# Mutations at a nanobody's interface with a Nocardia MmcQ/YjbR protein

The starting design is a 122-residue nanobody that sits against a helical, largely acidic face of an MmcQ/YjbR family DNA-binding protein from Nocardia. The target sequence may represent one domain of that protein.

Target: MPIFKVAGKLFLTLPEEETSMAVRCPIVDRDELVLAEPAKFWIADHEANNPWVRVRLAALDDREELTAIVTDSWRLAAPRALLEDAGS

Starting nanobody: EVQLQASGGGLVQAGGSLRLSCAASGSIGSIVIAAWYRQSPGKERELVAKSVARRTTYADSVKGRFTISNDAAKNTVDLQMNSLKPEDTAVYYCNARFVYIDDDGIEREDVWGQGTQVTVSS

Co-folded model of the target and the binder:
Amino acid sequence: MPIFKVAGKLFLTLPEEETSMAVRCPIVDRDELVLAEPAKFWIADHEANNPWVRVRLAALDDREELTAIVTDSWRLAAPRALLEDAGS
Amino acid sequence: EVQLQASGGGLVQAGGSLRLSCAASGSIGSIVIAAWYRQSPGKERELVAKSVARRTTYADSVKGRFTISNDAAKNTVDLQMNSLKPEDTAVYYCNARFVYIDDDGIEREDVWGQGTQVTVSS
């Protein structure tokens, strides 16, 4: 299973078959995403109390949506110093 | 029963700004997805901006120039358009998903507003 880290913190995993991904997402935002778009987002049972959301890749509208989701997760995992450098 | 009314279009010179607004009426629910689309003559409707939770997504052609926002108190969805170009000329449509609770559980309704024309002259 592919995993992706920034500064040693996991921000993206791709399950076997790569039809979905797991990304960091604050629990409040995650719950709102699942409420709004249950076809795209779901919560794995073992992650109910963790700030992660599952994403069905085929349900995404386009590459821009995918990029935004992954970028948001990366920013949550990245240390502040790296965010200041990347934002410039 | 729920309707979206779009306003704020018009004629503007290149480099100018416009703010589109889309107001919900008859709403018994909450907006959980807000979006703006546009359509130029002879082309397919394209997504311009979308907001879900705190996440916003923009078409590459408008990034850095357009900003989508929601006002929960006014139940409106706005699109601030800056640094307008002639290629932004189109009919703009707002779209929203409403969520409400009834006897059968959580219900979701997708609603489109009427188009508003934006024309950018050079």

Numbering is sequential along each chain and follows no antibody scheme. All structures and mutation effects described here are computed, and none is measured.

The nanobody's CDR1 lies against target Ala36 and Glu37, and CDR3 meets Leu35, Ala36 and Pro38. CDR2 covers target Leu33 and Ile69 and forms salt bridges with Asp29, Glu37, Asp61 and Asp72. Each mutant is built on the current lead, initially this design, and compared with it.

## Polar contacts across the three loops

In Arg97Phe + Arg108Gly, two CDR3 arginines are replaced. Arg97 hydrogen-bonds to the backbone of target Ala36, while Arg108 does the same at Leu35 and rests against Pro38. With both mutations, binding is expected to decrease. The mutant cannot be placed reliably on the target. Neither new residue has a side-chain hydrogen-bond donor, which may explain the loss.

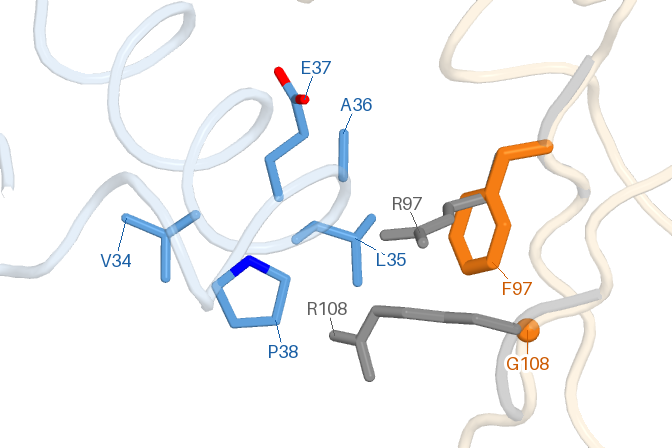
Arg97Phe + Arg108Gly overlaid on the earlier pose near target Leu35, Ala36 and Pro38, with old side chains gray, new ones orange and target residues blue. Throughout, dashed lines are the polar contacts of just the one model drawn; the text goes by what most predictions agree on, which may be fewer bonds.

Ile33Lys + Ala34Val alters CDR1, where Ile33 touches target Ala36 and Glu37 and Ala34 has no consistent contact. The pair is expected to leave the strength of the complex about unchanged and is not kept. Its pose is uncertain, so whether the lysine reaches Glu37 is unknown.

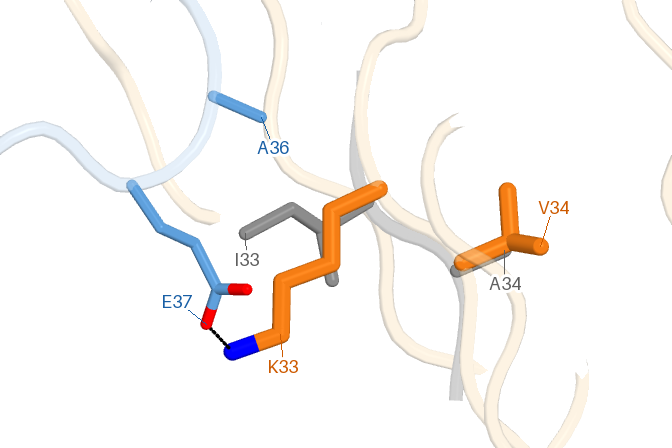
Ile33Lys + Ala34Val beside target Ala36 and Glu37.

Arg54Asn + Thr57Asn changes two CDR2 residues: Arg54 pairs with target Asp29, and Thr57 lies against Glu64. Against the current lead, this mutant loses on predicted affinity. No dependable pose emerges. A short, neutral asparagine cannot replace the salt bridge, although the change at 57 may also contribute.

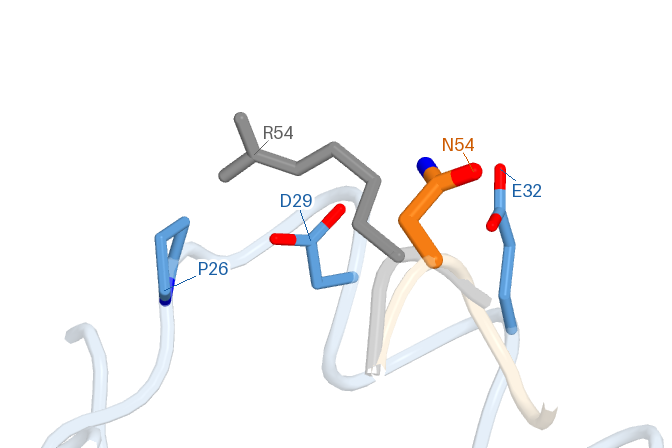
Arg54Asn overlaid on the earlier pose near target Pro26, Asp29 and Glu32.

Ser30Arg + Ile33Arg replaces a CDR1 serine with no stable contact and the isoleucine beside target Ala36 and Glu37. With these mutations, binding is expected to increase, and the mutant becomes the current lead. Arg30 forms a salt bridge with target Glu32, Arg33 lies along Glu37 and pairs with it, and nanobody Lys50 gains a bridge to Glu65. Matching the acidic surface is the likely benefit, though neither arginine is tested alone. The earlier tie with Lys33 suggests that a positive charge at 33 may not suffice.

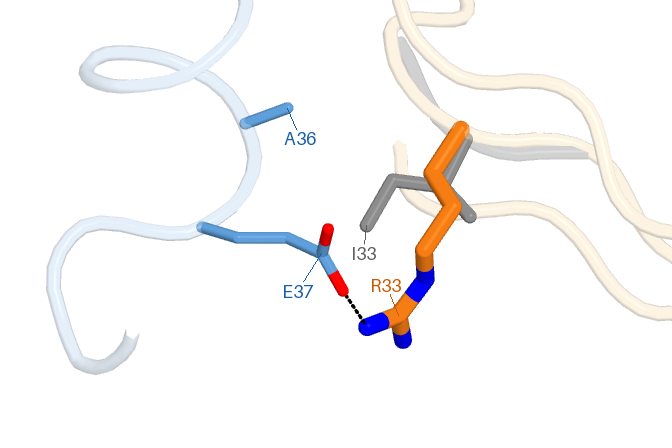
Ile33Arg beside target Ala36 and Glu37.

## CDR2 around target Asp29 and Leu33

Arg54Tyr + Tyr58Met replaces the partner of target Asp29 and a tyrosine that only grazes Glu64. The pair is expected to weaken the complex greatly. The mutant has no well-defined placement. Loss of the salt bridge is a plausible cause, but an effect of Met58 cannot be excluded.

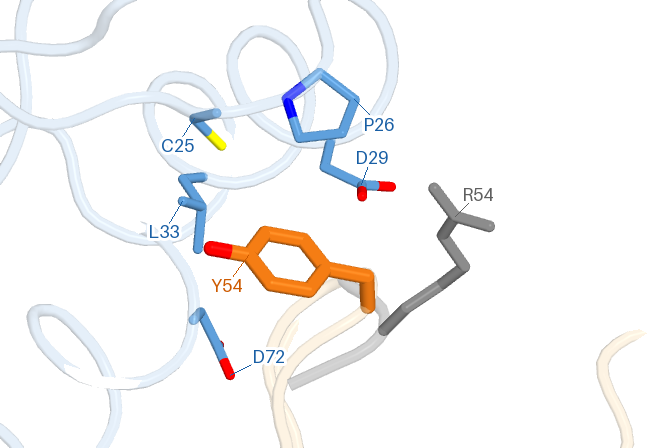
Arg54Tyr overlaid on the earlier pose near target Pro26, Asp29, Leu33 and Asp72.

In Ala53Leu + Arg97Leu, the outgoing alanine sits against target Asp29 and Leu33, and the arginine bonds to the Ala36 backbone. This mutant loses heavily on predicted affinity, and its pose is unresolved. Leucine may be too large at 53, and it cannot supply the hydrogen bond at 97. Either could account for the result.

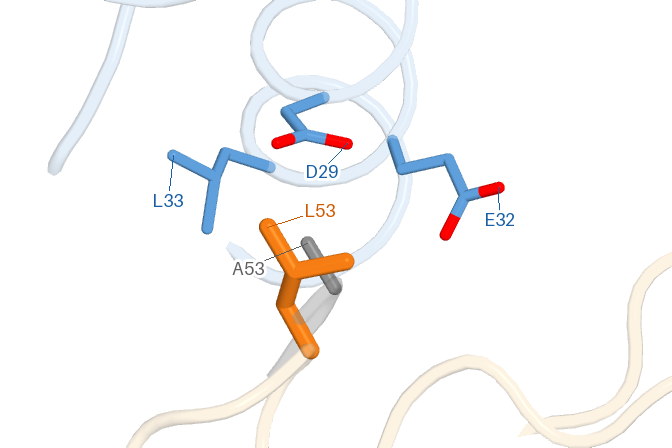
Ala53Leu beside target Asp29, Glu32 and Leu33.

Val52Glu changes a single CDR2 residue that rests on target Leu33. Binding is expected to fall sharply, and no trustworthy pose is found. The mutation probably forces a carboxylate against a hydrophobic side chain, on a surface already rich in negative charge.

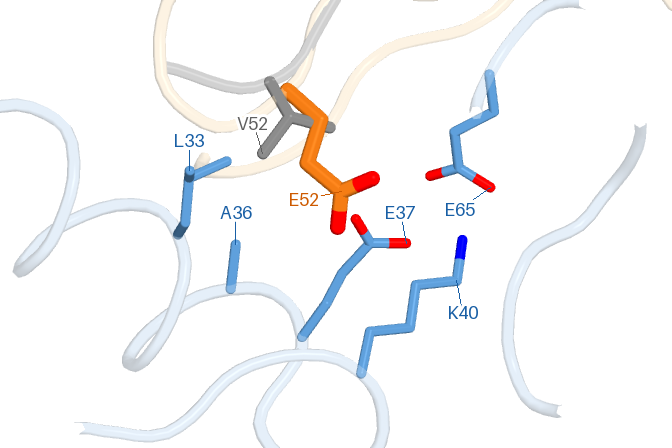
Val52Glu overlaid on the earlier pose near target Leu33, Glu37 and Glu65.

## The tip of CDR3

Ile101Arg alters a residue with no persistent target contact. It is expected to leave the complex about as stable as before and is not carried forward. The arginine also finds no partner, suggesting that positive charge adds little when no acidic residue is within reach.

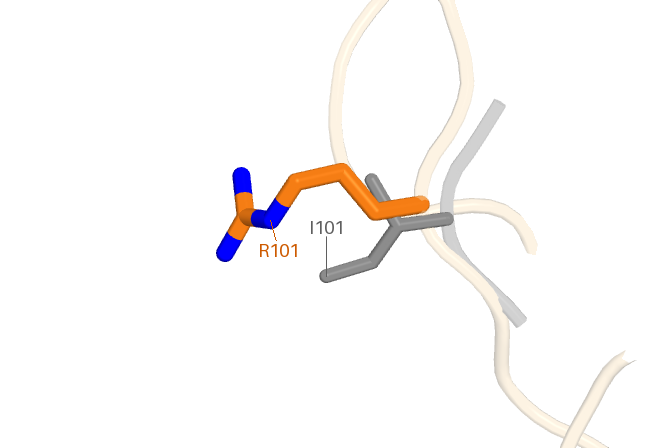
Ile101Arg, with no target residue close enough to be drawn.

## Contacts with the target helices

Arg55Trp replaces a CDR2 arginine that touches target Ile69 and forms a salt bridge with Asp72. The mutant wins on predicted affinity and becomes the current lead. Trp55 contacts target Val23, Leu33, Phe41, Ile69 and Asp72, and hydrogen-bonds to Asp72. Nanobody Arg54 now reaches Pro26 and takes over the salt bridge to Asp72. The ring appears to fill a hydrophobic pocket that arginine used poorly, while the aspartate keeps a charged partner.

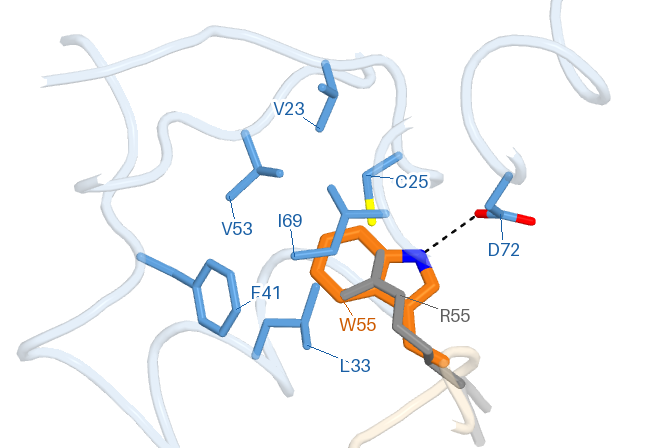
Arg55Trp among target Val23, Leu33, Phe41, Ile69 and Asp72.

Arg54Pro + Thr57Asn replaces the arginine that now bridges target Asp29 and Asp72 and touches Pro26, along with the threonine beside Glu64 and Glu65. Binding is expected to decrease substantially. Pro54 contacts target Cys25, Asp29 and Leu33 but makes no salt bridge, and nanobody Ala53 loses Asp29 and Leu33. Asn57 keeps the threonine's partners. This points to position 54, where proline removes the charge and may distort the loop, although the mutations are not separated.

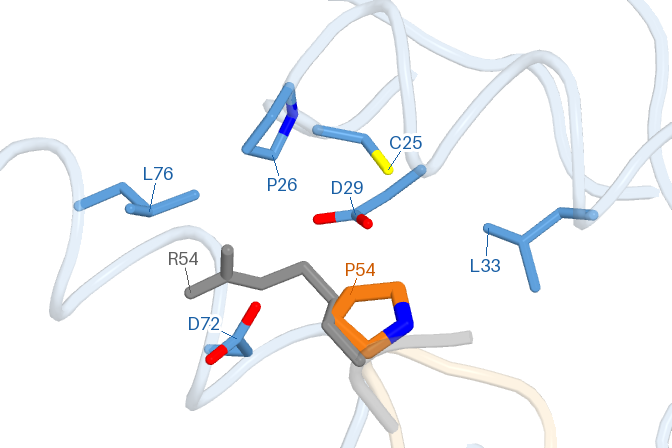
Arg54Pro near target Cys25, Asp29, Leu33 and Asp72.

Val99Phe enlarges a CDR3 residue in contact with target Leu35. It is expected to weaken the complex. Phe99 still touches Leu35, but nanobody Ile106 no longer does. The ring seems to displace its neighbor from a patch that two aliphatic side chains can share.

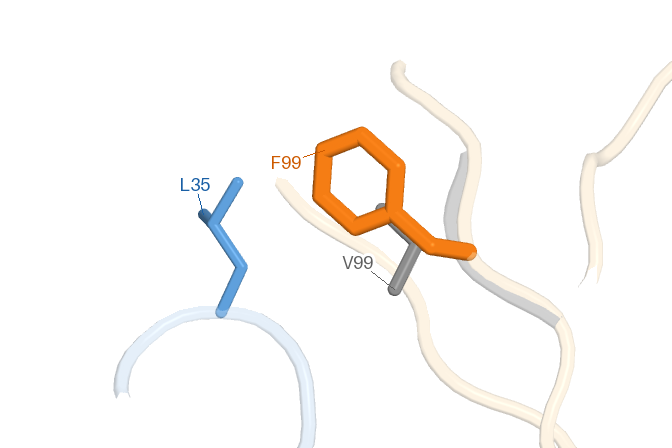
Val99Phe beside target Leu35.

Val52Leu + Trp55Tyr changes the valine on target Leu33 and the tryptophan in the adjoining pocket. Against the current lead, the pair wins on predicted affinity, and it is carried forward. Leu52 extends to target Glu37 and Phe41 while retaining Leu33. Tyr55 keeps Leu33, Phe41, Ile69 and Asp72 but gives up Val23 and the hydrogen bond. Nanobody Ala53 loses Asp29, and Arg33 lies less closely against Glu37 while keeping its salt bridge. A longer aliphatic residue and a smaller ring may share the space better, but neither can be credited alone.

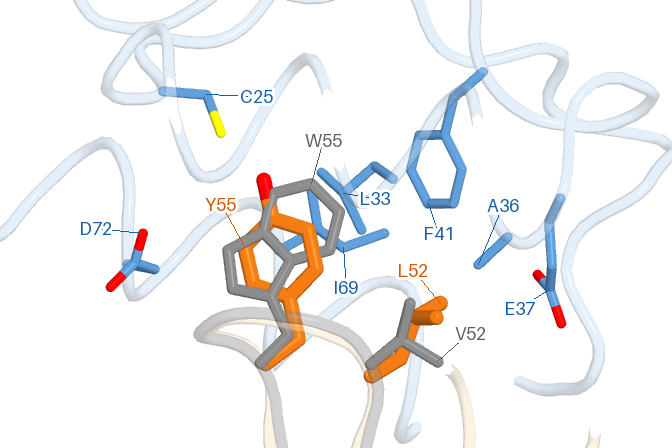
Val52Leu + Trp55Tyr among target Leu33, Glu37, Phe41, Ile69 and Asp72.

Lys50Ala + Tyr55Ile replaces the pocket tyrosine and a lysine that bridges target Asp61 and Glu65 but sits near the like-charged Lys40. With this pair, binding is expected to decrease. Ala50 makes no lasting contact, and Ile55 touches target Ala68, Ile69 and Asp72 without reaching Leu33 or Phe41. Nanobody Arg97 gains a salt bridge to Glu37, and Ala53 regains Asp29. These gains apparently do not offset the lost lysine bridges and the less fully occupied pocket.

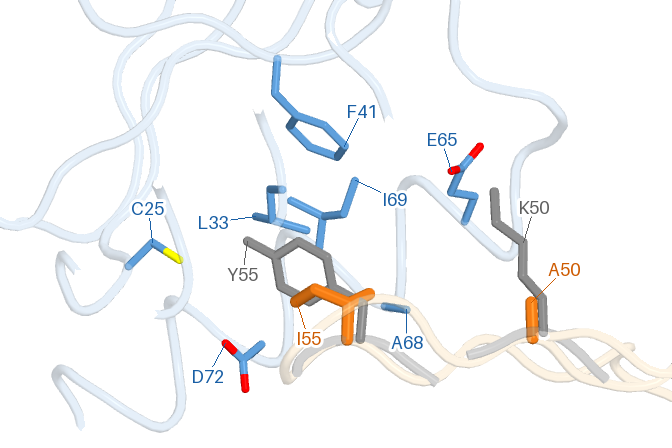
Lys50Ala + Tyr55Ile near target Leu33, Phe41, Glu65, Ala68 and Ile69.

Arg30Thr + Tyr55Arg replaces the partner of target Glu32 and returns the pocket position to its starting residue. The pair is expected to weaken the complex severely, and the mutant cannot be positioned with confidence. The result agrees with the earlier preference for a ring over arginine at 55, and losing the Glu32 salt bridge may add to it.

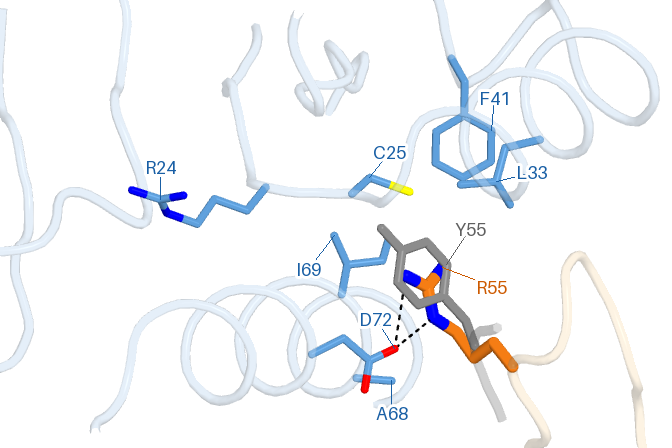
Tyr55Arg near target Leu33, Phe41, Ile69 and Asp72.

## Aliphatic contacts at target Leu33 and Leu35

In Leu52Gln + Ile106Tyr, the outgoing leucine touches target Leu33, Glu37 and Phe41, and the isoleucine touches Leu35. The mutant loses on predicted affinity. Gln52 retains Leu33 and hydrogen-bonds to Glu37 but loses Phe41, while Tyr106 stays on Leu35. A polar bond may be a poor exchange for hydrophobic contact at 52, though the bulkier residue at 106 could also matter.

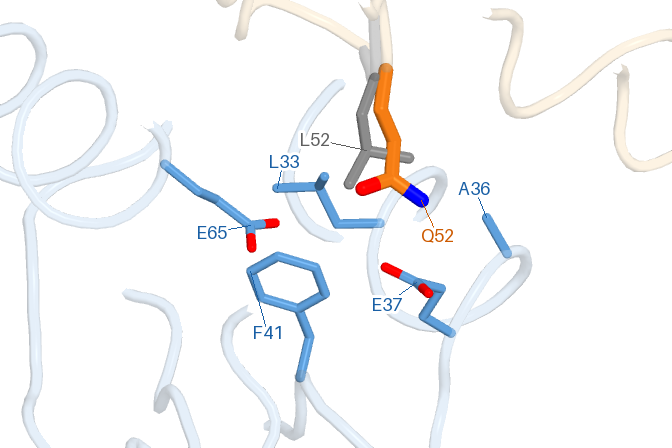
Leu52Gln near target Leu33, Glu37 and Phe41.

Ile106Val + Arg108Lys makes two conservative changes in CDR3. Both outgoing residues contact target Leu35, with Arg108 bonding to its backbone and also touching Pro38. Binding is expected to drop markedly. Val106 only brushes Leu35, and Lys108 makes marginal contact with Leu35 and Pro38, without the hydrogen bond. Reach and shape appear to matter here, since preserving hydrophobicity and charge is not enough.

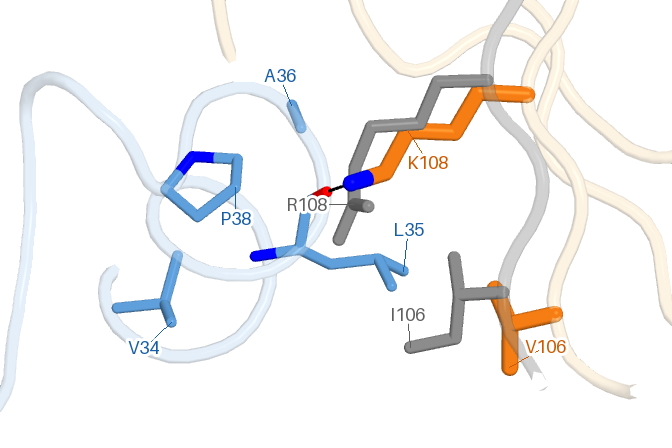
Ile106Val + Arg108Lys beside target Leu35 and Pro38.

## The acidic rim

Arg30Ile + Arg54Tyr replaces the arginine paired with target Glu32 and the one that bridges Asp29 and Asp72 while touching Pro26 and Leu76. The mutations are expected to weaken the complex greatly. No reliable pose results, probably because neither new side chain can balance these carboxylates.

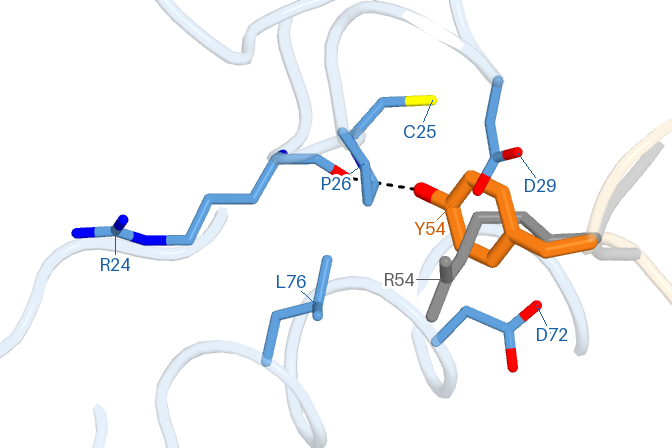
Arg54Tyr near target Pro26, Asp29, Asp72 and Leu76.

## The whole interface

The best design overall carries Ser30Arg + Ile33Arg + Val52Leu + Arg55Tyr. It is predicted to bind far better than the starting nanobody, with a confidently modelled interface.

Final nanobody: EVQLQASGGGLVQAGGSLRLSCAASGSIGRIVRAAWYRQSPGKERELVAKSLARYTTYADSVKGRFTISNDAAKNTVDLQMNSLKPEDTAVYYCNARFVYIDDDGIEREDVWGQGTQVTVSS

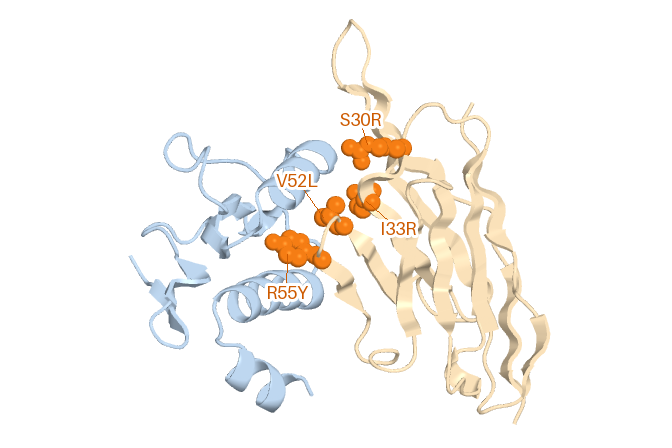
The final complex, with the target pale blue, the nanobody pale orange and side chains that differ from the start shown as orange spheres.

The predictions favor a hydrophobic center in CDR2. An aromatic ring at nanobody position 55 suits the pocket formed by target Leu33, Phe41 and Ile69, and the preferred combination is Tyr55 with Leu52, beside a small Ala53.

Around this center, they favor positive side chains with specific acidic partners on the target: Arg30 with Glu32, Arg33 with Glu37, Lys50 with Asp61 and Glu65, and Arg54 with Asp29 and Asp72. Every mutant that replaces Arg54 is predicted to bind less well, although each carries a second mutation. In CDR3, the preference is for Val99 and Ile106 together on target Leu35, with Arg97 and Arg108 donating hydrogen bonds to the backbone of Ala36 and Leu35.

The predictions most directly disfavor a negative charge at 52, arginine in place of the ring at 55, and a bulky phenylalanine at 99. Shortening the side chains at 106 and 108 together is also costly, and charge added away from the target, as at 101, brings no expected gain.